The target is phosphoribosylformylglycinamidine synthase subunit PurS, from the Terrabacteria group.

Target sequence: MAKVVVDVMPKAEILDPQGQAVAGALARLGVDGVGDVRQGKHFELEVDDSVDDETLQRVAATLLANPVIEDWVVTRA

Starting antibody Fv, with VH and VL each numbered sequentially: VH: EVQLVESGGGLVKPGGSLKLSCAASGFTFSNYYMSWVRQSPEKRLEWVAEVNKDGSEKYYPDTLTGRFTISRDNAKNTLYLEMTSLRSEDTAMYYCASGERGRSYWGQGTLVTVSA VL: DIVMTQSPSSLAVSVGEKVTMSCRSSQSLLLEDYGTNGLAWFQQKPGQSPKMLIYWASTRASGVPDRFTGSGSGTDFTLTISSVQAEDLAVYYCKQFYSYYTFGGGTKLEIK

All structures and binding outcomes here are computational estimates, and none has been measured.

Trial 1 makes the mutation VL T36I, and this binder is predicted to underperform the baseline, our starting design, by a wide margin. The threonine, in CDR-L1, only grazes target P17. With isoleucine the complex cannot be modelled reliably, so there are no new contacts to read. Such a light touch does not explain the loss, though a larger side chain without a hydroxyl may disturb the loop. We keep T36.

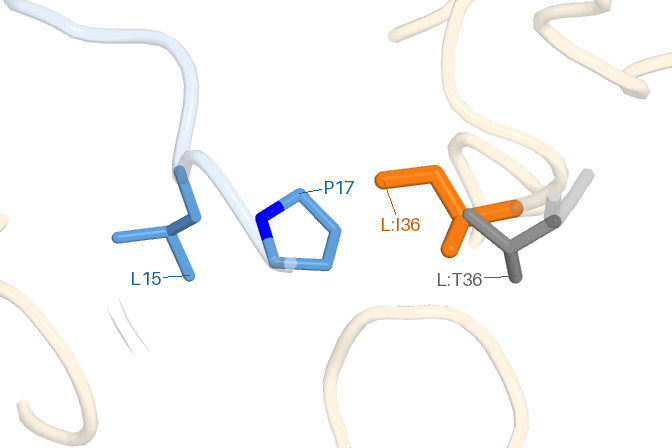
VL T36I near target L15 and P17, with the old side chain in gray, the new one in orange and target residues in blue. Each close-up shows one of several predicted models, with close polar atoms joined by dashes; the text counts only contacts that most of the models share.

Trial 2 examines VL Y101L, which diminishes predicted binding. The tyrosine, in CDR-L3, rests against target V68, whereas leucine makes no consistent contact. VH R101 also loses a hydrogen bond to the backbone of target A12. Leucine is hydrophobic enough to suit a valine, but it probably lacks the reach of the ring. The tyrosine stays.

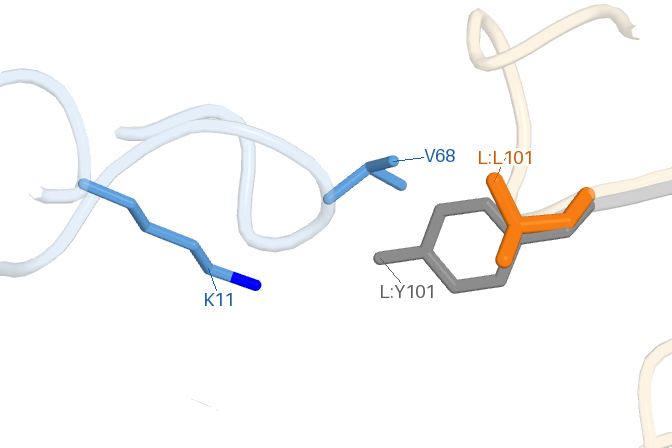
VL Y101L with target K11 and V68.

Trial 3 is VH Y33E, probably a much worse binder according to the prediction. This CDR-H1 tyrosine lies against target K11 and D71 and hydrogen-bonds to D71. No dependable binding geometry emerges for the glutamate variant. A negative charge could in principle pair with K11, but it would also sit by the acidic D71, and repulsion together with the missing ring is a plausible cause. The baseline is unchanged.

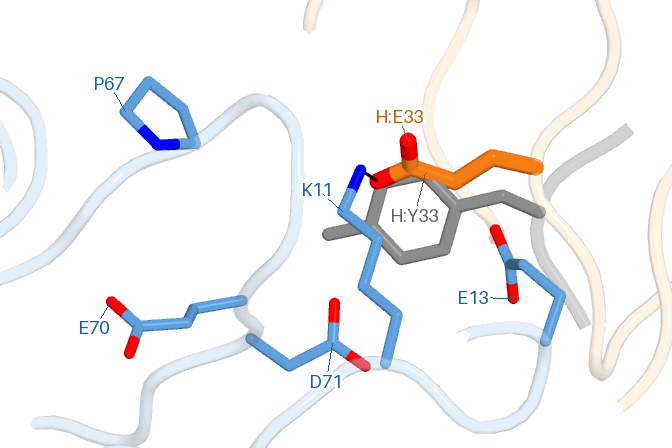
VH Y33E with target K11, E13, P67, E70 and D71.

In trial 4, for the VL T59I variant, predicted affinity stays about level with the baseline. Both side chains meet target L15 from CDR-L2, while VH R101 again loses a hydrogen bond to the target A12 backbone. Isoleucine is the more natural partner for a leucine, yet the extra hydrophobicity brings no net gain. We keep the threonine.

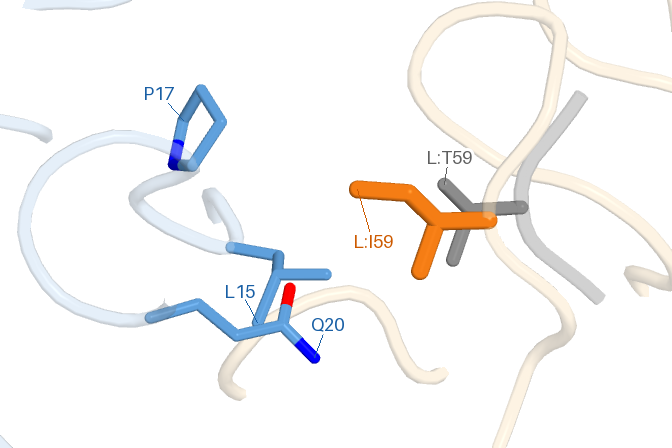
VL T59I with target L15, P17 and Q20.

The change in trial 5 is VL Y100W, and the predicted hold on the target is tighter. From CDR-L3, tyrosine touches target V68, and tryptophan extends that contact to P67. The broader indole ring likely covers more of this nonpolar stretch of target loop. W100 joins the baseline.

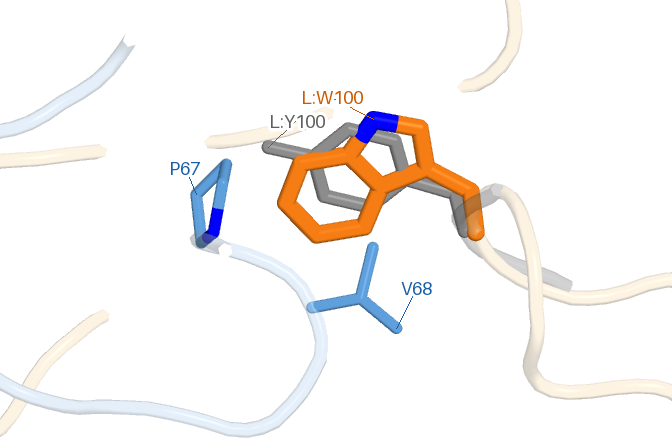
VL Y100W with target P67 and V68.

In trial 6, the binder with VL L31S is expected to fall far short of the baseline. This CDR-L1 leucine merely brushes target N66 and I69, and the serine variant yields no trustworthy model of the complex. The direct contacts are too faint to account for that. The leucine may instead support the shape of its loop, which a small polar residue could fail to do. L31 remains.

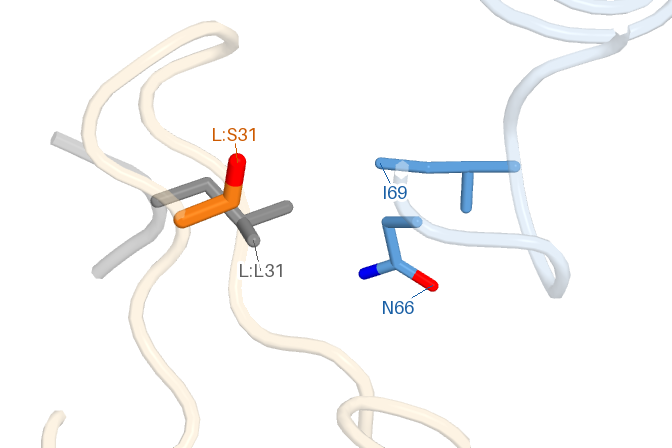
VL L31S with target N66 and I69.

Trial 7 examines VL Y55M, which enhances predicted binding. This framework position, just before CDR-L2, contacts target I14 and L15 with either side chain. Since the partners are the same, the contacts do not explain the gain. One possibility is that flexible methionine settles against these aliphatic residues better than a rigid ring does. The baseline now carries M55 and W100 in VL.

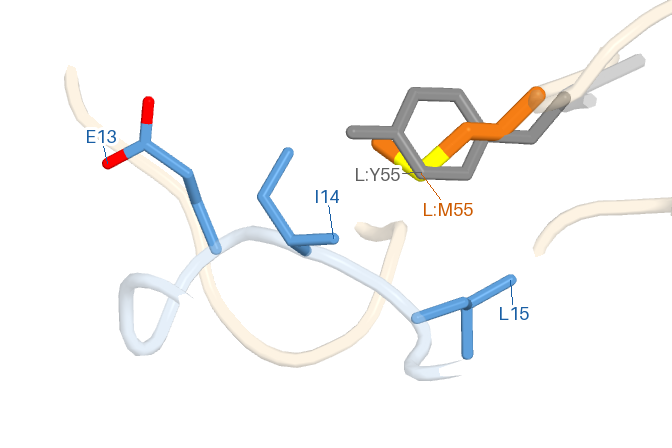
VL Y55M with target E13, I14 and L15.

Trial 8 is VL Y98V, probably a neutral change in the prediction. Tyrosine and valine alike make only glancing contact with target V68, which suggests that this CDR-L3 ring contributes little to the interface. The mutation is not carried forward.

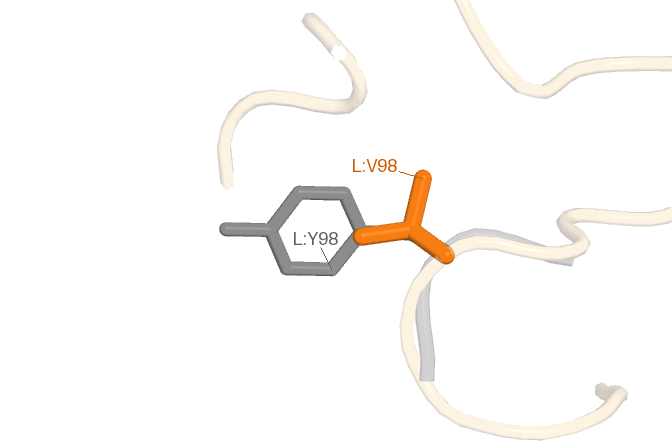
VL Y98V, with no target residue close enough to be drawn.

In trial 9, for the VL M55L variant, predicted affinity falls relative to the baseline. Methionine reaches both target I14 and L15, while leucine retains only L15. The two side chains are similar in size and hydrophobicity, so shape may be what matters, although the lost contact need not be the cause. Methionine stays.

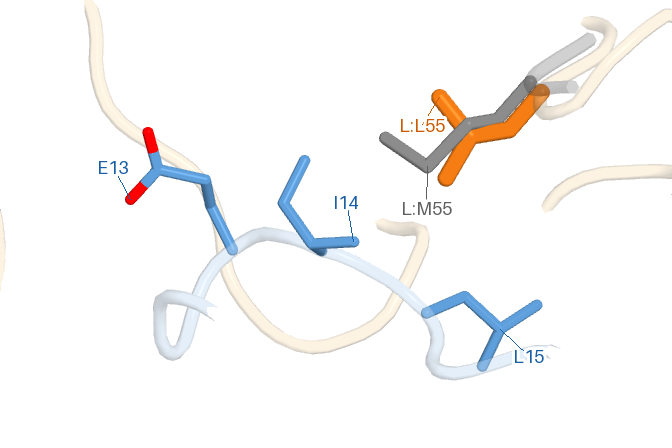
VL M55L with target E13, I14 and L15.

The change in trial 10 is VL W56V, and the predicted hold is much looser. In the baseline, this CDR-L2 tryptophan spans target I14, L15, P17 and I69 and hydrogen-bonds to the L15 backbone. Valine keeps only the nonpolar contacts with I14 and L15.

The heavy chain's contacts shift too. VH Y32 leaves target A12, and VH Y33 gives up D71 for a hydrogen bond to E13. VH K53 gains packing against target D71, and VH S56 gains a hydrogen bond to target Q57. These changes suggest that the tryptophan anchors the whole arrangement, combining a broad surface with a ring NH donor, neither of which valine offers. We keep W56.

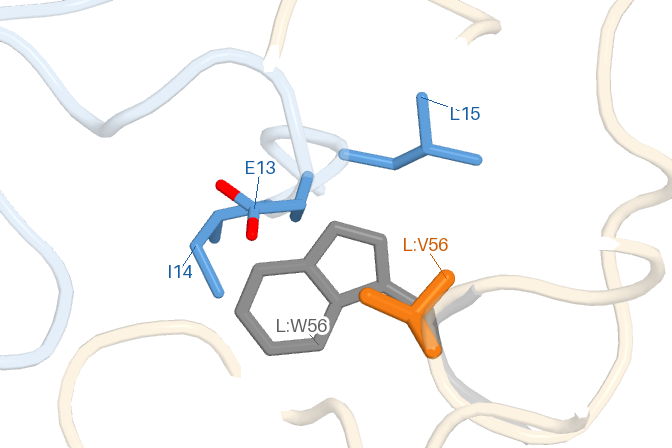
VL W56V with target E13, I14 and L15, the old binder laid onto the new pose.

In trial 11, the binder with VL Y34F roughly matches the baseline in predicted binding. The CDR-L1 tyrosine sits against target P17, I69 and E70 and hydrogen-bonds to E70. Phenylalanine cannot form that bond, but it preserves the packing and adds N66. Either the hydroxyl is worth little, as is common where water competes for it, or the added contact compensates. The baseline retains tyrosine.

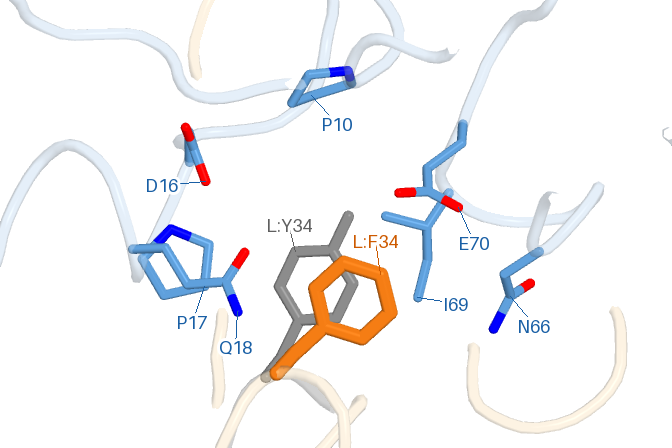
VL Y34F with target P10, D16, P17, Q18, N66, I69 and E70.

Trial 12 examines VL F97Y, which leaves predicted binding essentially unaffected. Either ring contacts target I69 from CDR-L3, and the added hydroxyl finds no hydrogen-bond partner on the target. Elsewhere in VL, Y34 picks up target Q18, while M55 loses target I14 and T59 loses target L15. These shifts have no clear net effect, and we keep phenylalanine.

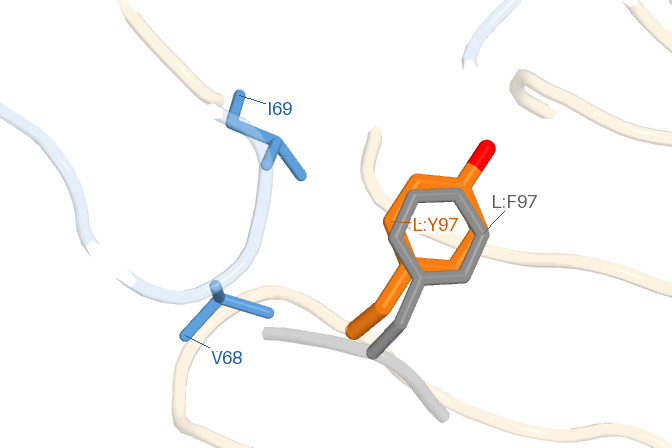
VL F97Y with target V68 and I69.

Trial 13 is VL M55V, which the prediction marks as probably neutral. Valine touches target L15 but not I14, and VH E50 no longer lies close to the like-charged target E13. Recall that leucine also lost I14 and fared worse, while tyrosine touched I14 and was still outdone by methionine. Contact with I14 therefore cannot by itself order these variants. Relief of charge repulsion might offset a packing loss here, but that is only an inference. M55 remains.

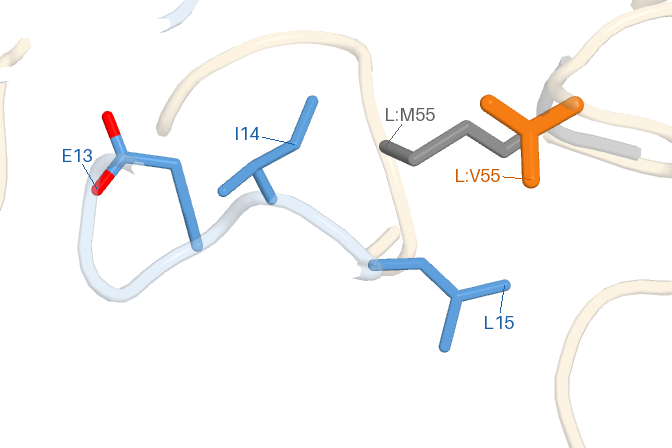
VL M55V with target E13, I14 and L15.

In trial 14, for the VH R101F variant, predicted affinity falls. This CDR-H3 arginine lies against target D36 and forms a salt bridge with it, despite the positive target R38 nearby. Its backbone also hydrogen-bonds to the backbone of target A12. Phenylalanine loses these interactions and only skims target E13 and I14, and the neighboring VH G102 loses its backbone bond to E13. The charge pair probably helps hold the loop where the two backbones can meet. Arginine stays.

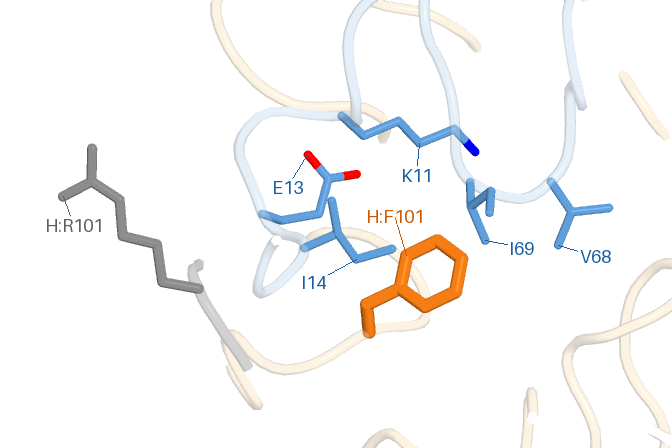
VH R101F with target K11, E13, I14, V68 and I69, the old binder laid onto the new pose.

The change in trial 15 is VH Y32H, and the predicted hold is tighter. Both rings rest on target A12 from CDR-H1, so the contacts leave the gain unexplained. The smaller imidazole may simply fit better beside this loop. H32 enters the baseline.

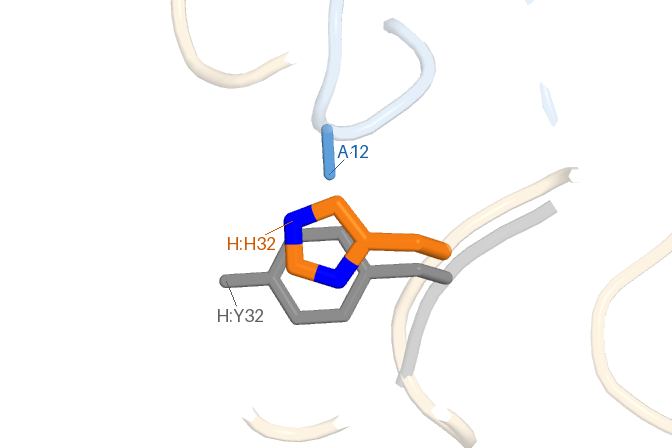
VH Y32H with target A12.

In trial 16, the binder with VH M34I is predicted to perform about as well as the baseline. Neither side chain at this CDR-H1 position keeps in contact with the target, so a conservative hydrophobic swap plausibly leaves the interface alone. We keep methionine.

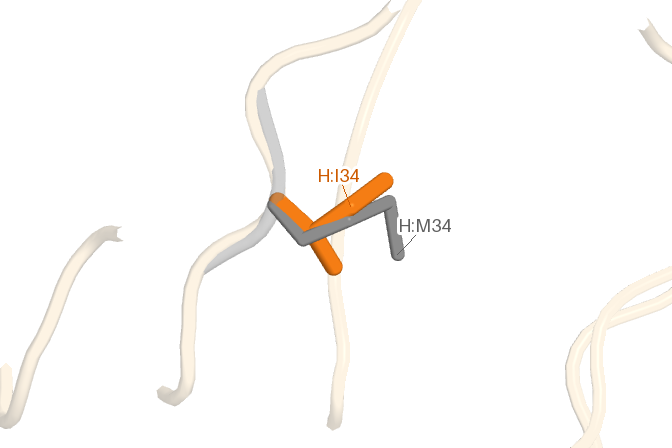
VH M34I, with no target residue close enough to be drawn.

The best design overall carries VH Y32H, VL Y55M and VL Y100W. Its interface is modelled with confidence, and it is predicted to bind far better than the starting design.

Final sequence: VH: EVQLVESGGGLVKPGGSLKLSCAASGFTFSNHYMSWVRQSPEKRLEWVAEVNKDGSEKYYPDTLTGRFTISRDNAKNTLYLEMTSLRSEDTAMYYCASGERGRSYWGQGTLVTVSA VL: DIVMTQSPSSLAVSVGEKVTMSCRSSQSLLLEDYGTNGLAWFQQKPGQSPKMLIMWASTRASGVPDRFTGSGSGTDFTLTISSVQAEDLAVYYCKQFYSWYTFGGGTKLEIK

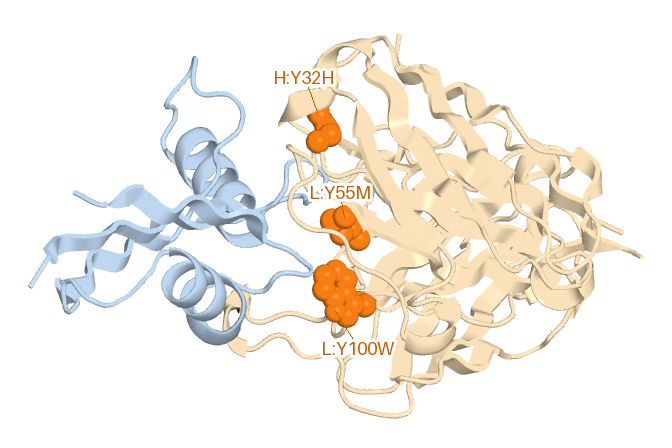
The whole final complex, with the target in pale blue, the binder in pale orange and the side chains that differ from the start as orange spheres.

Against the target's nonpolar loop residues, the predictions favor broad, mostly aromatic side chains from VL. W56 covers I14, P17 and I69 and bonds to the L15 backbone, W100 covers P67 and V68, and Y101 adds packing and a backbone hydrogen bond at V68. VL positions 34 and 97, both against target I69, accept either phenylalanine or tyrosine. At VL 55, facing target I14 and L15, methionine is preferred to tyrosine or leucine, with valine about its equal.

On the polar side, the predictions favor VH Y33 against target K11 and D71, histidine at VH 32 beside target A12, and VH R101 paired with target D36, with the CDR-H3 backbone bonded to A12 and E13. The modelled salt bridges from VH E50 to target K11 and from VH K53 to target D71 persist, though no trial mutates those positions.

The predictions argue against a negative charge at VH 33, phenylalanine in place of VH R101, and smaller aliphatic replacements for VL W56 or Y101. They also argue against serine at VL 31 and isoleucine at VL 36, where mutations are costly even though the original residues scarcely reach the target.